# Side-chain swaps in a nanobody against a DUF2007 protein

The target was a DUF2007 domain-containing protein from Gammaproteobacteria.

Target sequence: MALITIAKLHDMTLAQLVRMKFEIEDIPVHLGSEGFASLLGAETGFSALRIQVPEAFEARARAVFDELMAQIDSA

Starting nanobody, numbered sequentially along its chain: QVQLQESGGGLVQPGGSLRLSCAASGSMSDGPVPGWYRQAPGKQRELVAAISPKGFQLYADSVKGRFTISRDNAKNTVYLQMNSLKPEDTAVYYCTAYDPKLGKTYWGQGTQVTVSS

Computed backbone of the complex, before any changes:
């Protein structure tokens, strides 16, 4: 089953929050890092993490992602 | 700016309990997302629990059912209740606050938790 990217995030804590929420919702999730910057511990805005899910889960994953973003957006 | 100060770490036997506290200098109720990370010797930091501004609680699988995150908005304090502790829970625990407006995580200084006979 092919993985698709539903979001690209630039903060490790936010990416971990998404992963934890997806695990609660039983959505398989993979955090893909961009380049060697993440492997070298670059935690600033040059690192990016892709939120990847199996294609079959795309609609559920996007809905859950949007719900989580709404819960953490204080504006 | 949010400043975070942890307390409540220590040495405990397997099966025991500890409660960590995190006092914040700024409001935690309508902005930053409070959480707890841990880092065991030789391992990367991992997020173990977080609580959304609207009260949703999130946990890593390794602590689900044993740890409970909570907050007291009147005291501007976040707690991590850790039950049924295992030697694998031994780590430095850091209180954190993710600020979604800045895309930045604030960190406390860390408190040591050791689970050992």
């Amino acid at each position: 089953m092919a993985l698709i990217t539903i979001a690209k995030l630039h903060d490790m804590t936010l990416a971990q929050l998404v992963r934890m929420k997806f695990e609660i919702e039983d959505i398989p999730v993979h955090l893909g890092s961009e380049g060697f910057a993440s492997l070298l511990g670059a935690e600033t805005g040059f690192s990016a993490l892709r939120i990847q899910v199996p294609e079959a889960f795309e609609a559920r994953a996007r809905a859950v992602f949007d719900e989580l973003m709404a819960q953490i957006d204080s504006a | 700016q949010v400043q975070l100060q942890e307390s409540g770490g220590g040495l405990v036997q397997p099966g025991g309990s500890l409660r960590l506290s995190c006092a914040a200098s700024g409001s935690m109720s309508d902005g930053p997302v409070p959480g707890w990370y841990r880092q065991a010797p030789g391992k990367q930091r991992e997020l173990v629990a977080a609580i959304s501004p609207k009260g949703f609680q999130l946990y890593a699988d390794s602590v689900k059912g044993r740890f409970t995150i909570s907050r007291d908005n009147a005291k501007n304090t976040v707690y991590l209740q850790m039950n049924s502790l295992k030697p694998e829970d031994t780590a430095v625990y850091y209180c954190t606050a993710y600020d979604p407006k800045l895309g930045k995580t604030y960190w406390g200084q860390g408190t040591q938790v050791t689970v050992s006979s």

All structures and binding effects here were computed predictions, not measurements.

## V33I and F56V

Swapping V to I at position 33 and F to V at position 56 was expected to hurt binding. The binder's V33, in CDR1, had rested on target I72, and F56, in CDR2, on target K21 and Q71. No reliable pose emerged to explain the loss, and the starting design was kept.

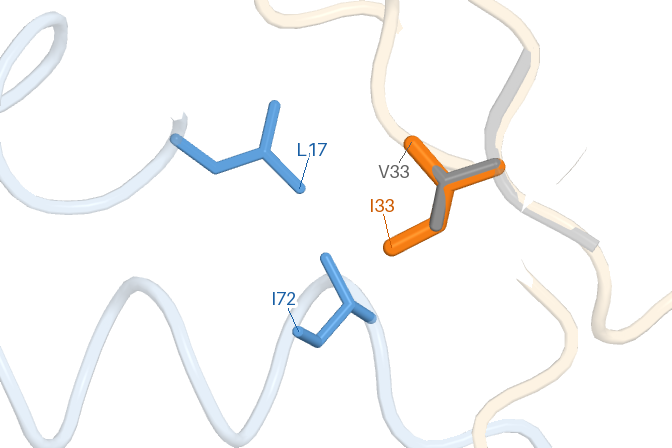
V33I is overlaid on the earlier pose near target L17 and I72, with the old side chain gray, the new orange and target residues blue. These views use one predicted model apiece and draw its polar contacts as dashes; the discussion ignores those that don't recur across predictions.

## G31S and S52N

Changing G to S at position 31 and S to N at position 52 left predicted binding about the same. In a different pose, N52 met target L17, whereas S52 had grazed target Q71 and I72. Binder position 31 remained marginal. Neither swap was retained.

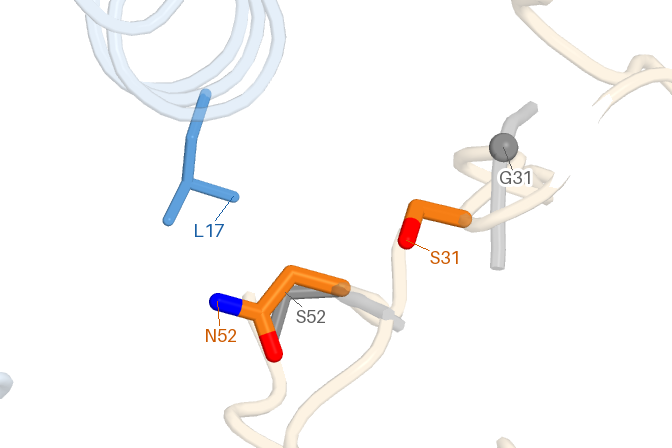
S52N and G31S appear with target L17, the old binder overlaid on the new pose.

## Y98I and P100I

In CDR3, Y to I at position 98 with P to I at position 100 gave a predicted loss. Y98 had covered target D11, T13 and L14, while P100 had brushed target I72. Losing the broad ring may have mattered, but the variant could not be placed confidently.

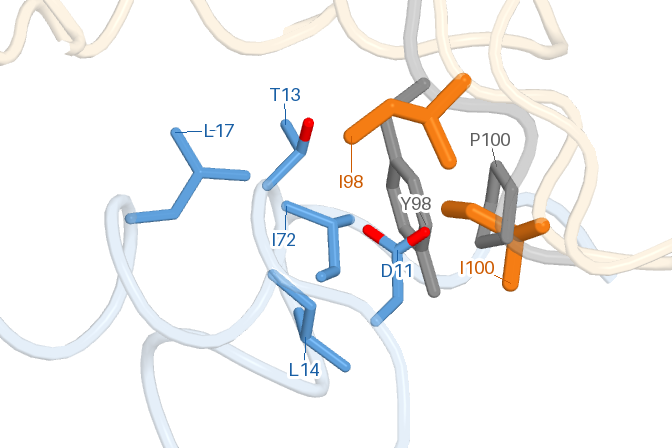
Y98I and P100I are overlaid on the earlier pose near target D11, T13, L14 and I72.

## F56Y, G103E and T105W

Together, F to Y at position 56, G to E at position 103 and T to W at position 105 were predicted to impair binding. T105 had hydrogen-bonded to target T13, and G103 lay beside target D11. Crowding and repulsion between acids were plausible causes, with no dependable pose to check.

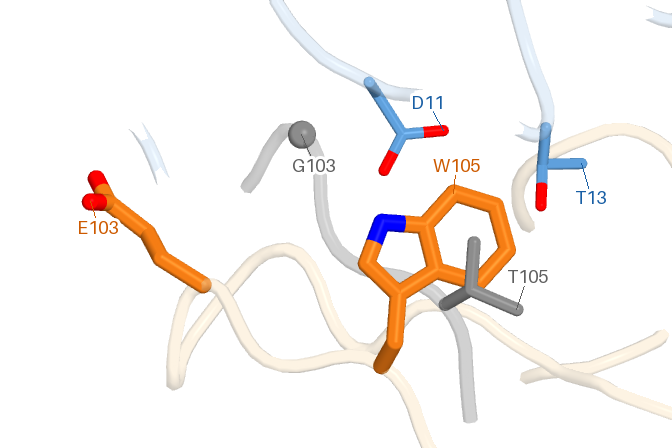
T105W and G103E are overlaid on the earlier pose near target D11 and T13.

## P53R and F56V

Swapping P to R at position 53 and F to V at position 56 was expected to reduce affinity. This removed two CDR2 rings, one against target I72 and the other against target K21 and Q71. The new contacts were uncertain.

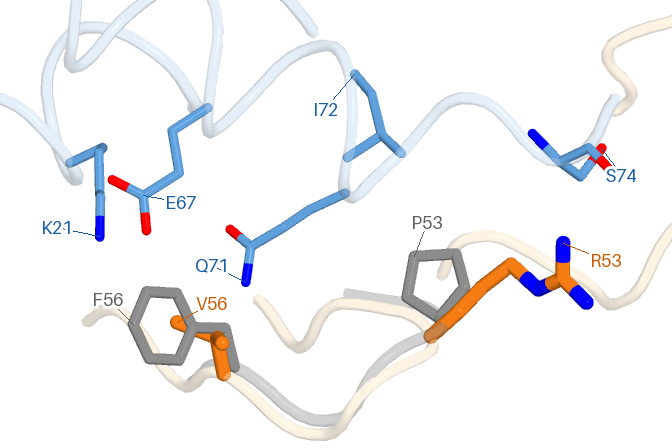
F56V and P53R are overlaid on the earlier pose near target K21, Q71 and I72.

## P53W and F56R

The pairing of P to W at position 53 and F to R at position 56 also brought a predicted loss. Arginine may have been unwelcome near the positive target K21, or tryptophan too bulky beside target I72, though the pose was unresolved.

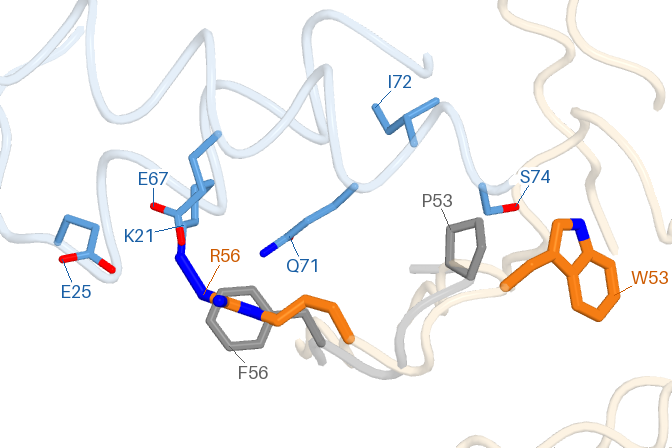
F56R and P53W appear with target K21, Q71 and I72.

## S52L and F56I

Swapping S to L at position 52 and F to I at position 56 produced a large predicted gain. Where serine had only skimmed the target, L52 packed against target L17, plausibly burying greasy surface on both sides. I56 kept just a faint touch on target Q71.

Elsewhere, the binder's R45 gained a backbone hydrogen bond with target Q16, while V33 left target I72. Neither swap was tested alone, and both entered the best design so far.

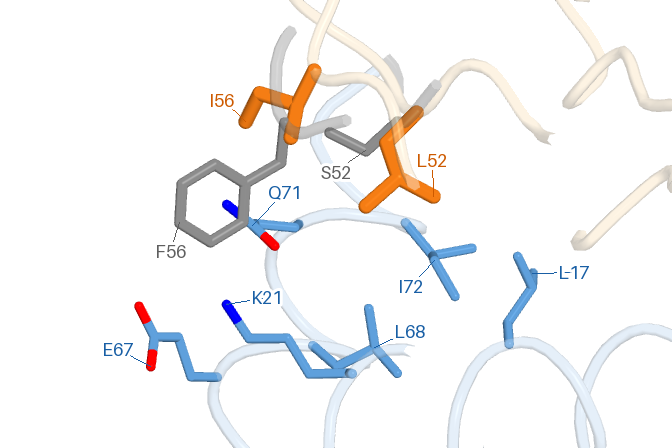
S52L and F56I appear with target L17, K21, L68 and Q71.

## L58F, Y98W, P100S and T105S

Combining L to F at position 58, Y to W at position 98, P to S at position 100 and T to S at position 105 was expected to hurt greatly. The old residues had engaged target M20, D11, T13, L14 and I72. Two larger rings may have fitted poorly, but no trustworthy pose showed this.

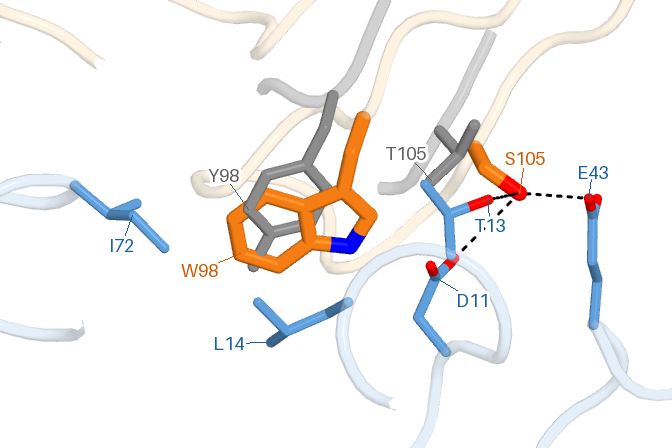
Y98W and T105S appear with target D11, T13 and L14.

## P32R, K54I and P100R

The swaps P to R at position 32, K to I at position 54 and P to R at position 100 were predicted to improve binding. R100 preserved proline's contact with target I72 and added a salt bridge to target D73, a pairing suited to arginine's long stem and positive tip. I54 settled against target Q71, whereas lysine had only grazed target S74. Position 32 made no lasting contact either way. All three were carried forward.

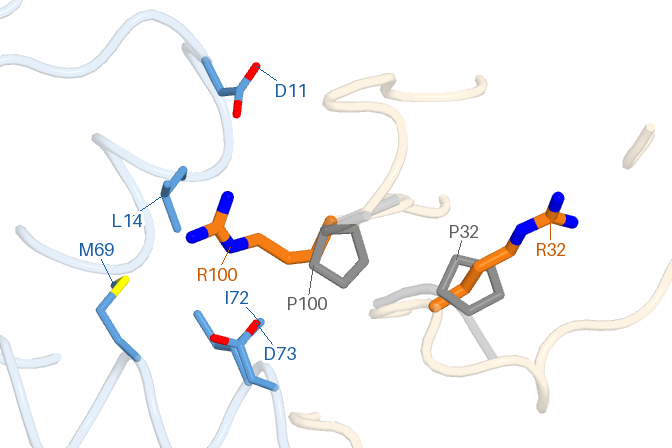
P100R and P32R appear with target M69, I72 and D73.

## I54L, L58F, Y59F and R100Y

A variant with I to L at position 54, L to F at position 58, Y to F at position 59 and R to Y at position 100 showed a large predicted loss. Y100 still touched target D73 but could not form the salt bridge. L54 moved from target Q71 to S74, and F59 stayed peripheral. F58 reached more of the target, yet the framework lost its backbone hydrogen bonds with target Q16.

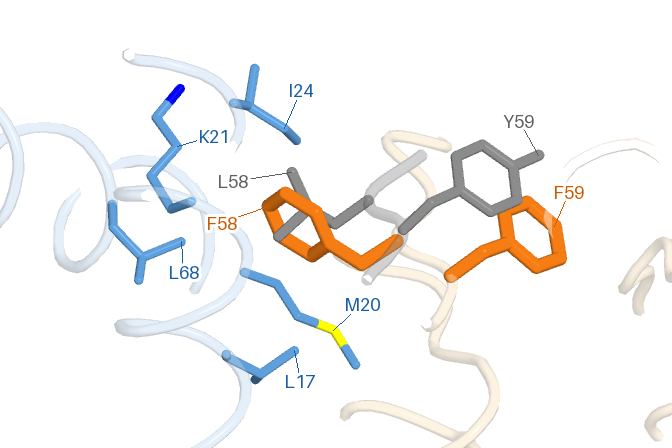
L58F and Y59F appear with target L17, M20, K21 and L68.

## L52I, I56T and T105H

Changing L to I at position 52, I to T at position 56 and T to H at position 105 was expected to reduce affinity sharply. I52 traded target L68 for I72, and T56 made no steady contact, although H105 hydrogen-bonded to both target D11 and T13. Isoleucine branches nearer the backbone than leucine, which may have spoiled the fit at position 52.

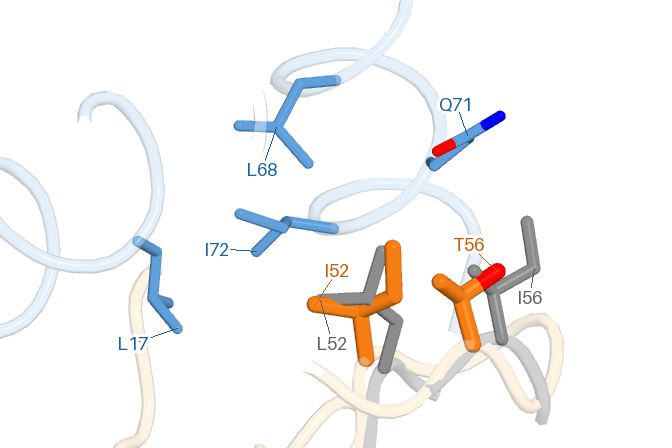
L52I and I56T appear with target L68, Q71 and I72.

## Y98W and T105S

Swapping Y to W at position 98 and T to S at position 105 was predicted to impair binding. W98 kept tyrosine's contacts and added target I72, but S105 lacked threonine's hydrogen bond to target T13. The larger ring may have disturbed the surrounding loop.

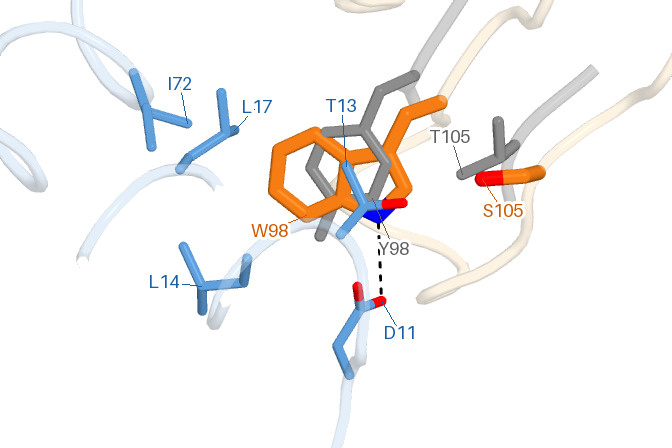
Y98W and T105S appear with target D11, T13, L14 and I72.

## L52M, I56H, Y98Q and T105E

Together, L to M at position 52, I to H at position 56, Y to Q at position 98 and T to E at position 105 gave a steep predicted loss. They removed a ring spanning target D11, T13, L14 and L17, put an acid near target D11, and altered the residues facing target Q71. Without a credible pose, the cause stayed open.

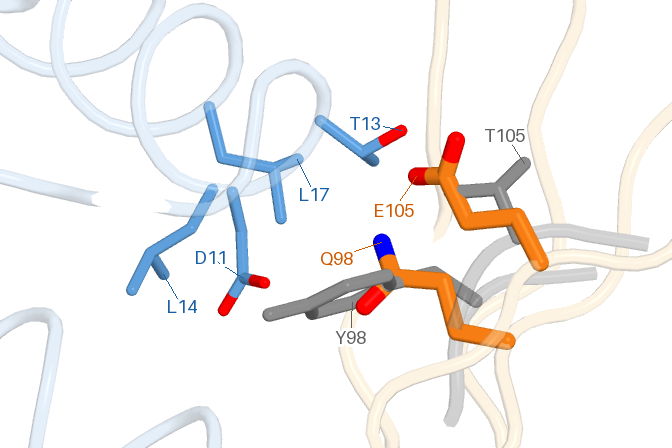
Y98Q and T105E are overlaid on the earlier pose near target D11, T13, L14 and L17.

## P34M, L58M, G103A and T105S

The combination of P to M at position 34, L to M at position 58, G to A at position 103 and T to S at position 105 was expected to enhance affinity. Flexible M58 kept leucine's contacts with target M20 and I24 and extended to target L17 and K21. S105 hydrogen-bonded to target D11 as well as T13. M34 had no stable contact, and A103 only brushed target D11.

The framework lost hydrogen bonds to target T13 and Q16, but this became the best design so far. Serine at 105 had also appeared in two losing variants, so any benefit probably depended on its neighbors.

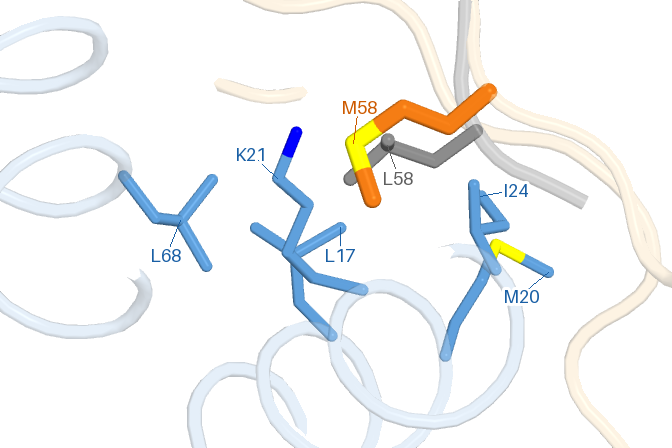
L58M appears with target L17, M20, K21 and I24.

## D30G and V33I

Swapping D to G at position 30 and V to I at position 33 was expected to hurt badly. Position 30 stayed off the target, and I33 met target L17 and I72 just as valine had. The binder's R100 lost target M69, but the contacts hardly explained so large an effect.

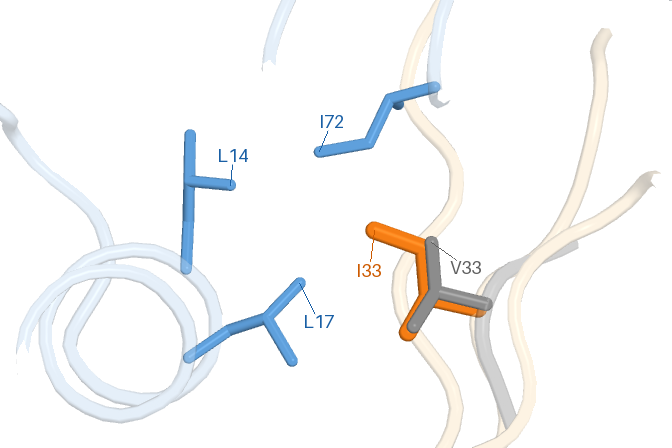
V33I appears with target L14, L17 and I72.

## L52I, I54M and S105R

Changing L to I at position 52, I to M at position 54 and S to R at position 105 was predicted to impair binding severely. L52 had nestled against target L17, L68 and Q71, and I54 against target Q71 and S74. Arginine was perhaps too long to reproduce serine's bonds to target D11 and T13, though its placement was uncertain.

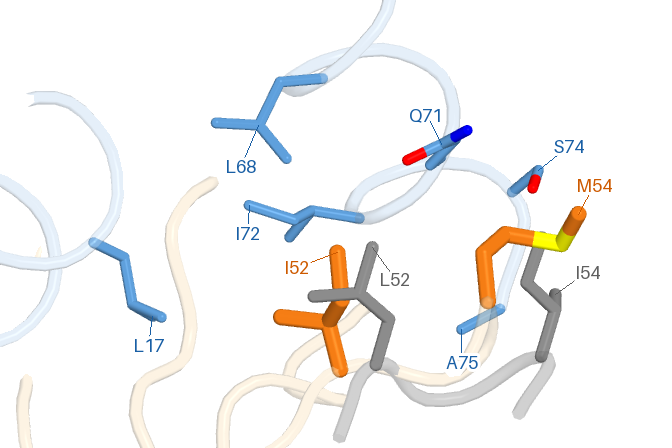
L52I and I54M appear with target L17, L68, Q71 and S74.

## V33I, L52S, I54S and A103G

Combining V to I at position 33, L to S at position 52, I to S at position 54 and A to G at position 103 brought a large predicted loss. The pose shifted: S52 met only target I72, G103 lost touch, and the binder's L47 left target L17 and M20. I33 added target L14 and S54 hydrogen-bonded to the backbone of target Q71, apparently too little to replace the lost hydrophobic packing.

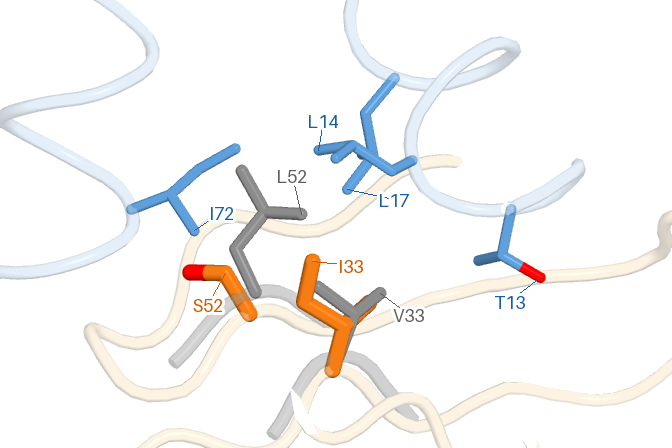
V33I and L52S appear with target L14, L17 and I72, the old binder overlaid on the new pose.

## The resulting design

The best design overall was: QVQLQESGGGLVQPGGSLRLSCAASGSMSDGRVMGWYRQAPGKQRELVAAILPIGIQMYADSVKGRFTISRDNAKNTVYLQMNSLKPEDTAVYYCTAYDRKLAKSYWGQGTQVTVSS

It carried R32, M34, L52, I54, I56, M58, R100, A103 and S105, and showed a large predicted gain over the start, with a confidently modeled interface.

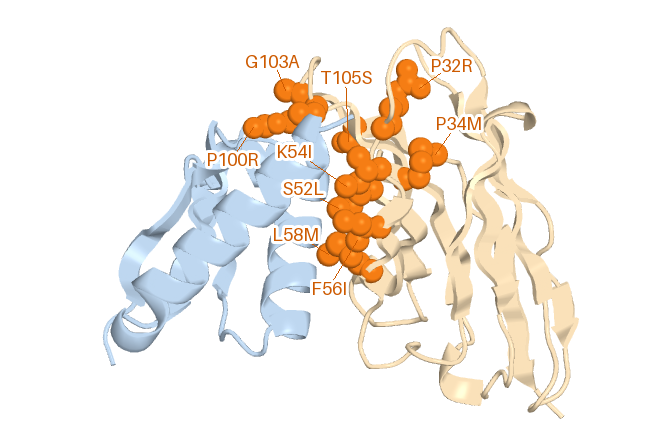
The final complex shows the target in pale blue, the binder in pale orange and changed side chains as orange spheres.

## What this target wanted

The predictions favored aliphatic side chains against the target's helices: the binder's L52 on target L17, L68 and Q71, I54 and I56 beside target Q71, and M58 across target L17, M20, K21 and I24. The binder's original V33, Y37, L47 and P53 completed this surface. In CDR3, they favored tyrosine at 98 over target D11 and L14, arginine at 100 for target D73, and a small hydroxyl side chain at 105 for target D11 and T13.

They disfavored variants with isoleucine at 33 or 52, phenylalanine at 58, replacements for P53 or Y98, or bulky or charged residues at 105. Because swaps always came in groups, these preferences were inferences, and extra contacts alone did not ensure a predicted gain.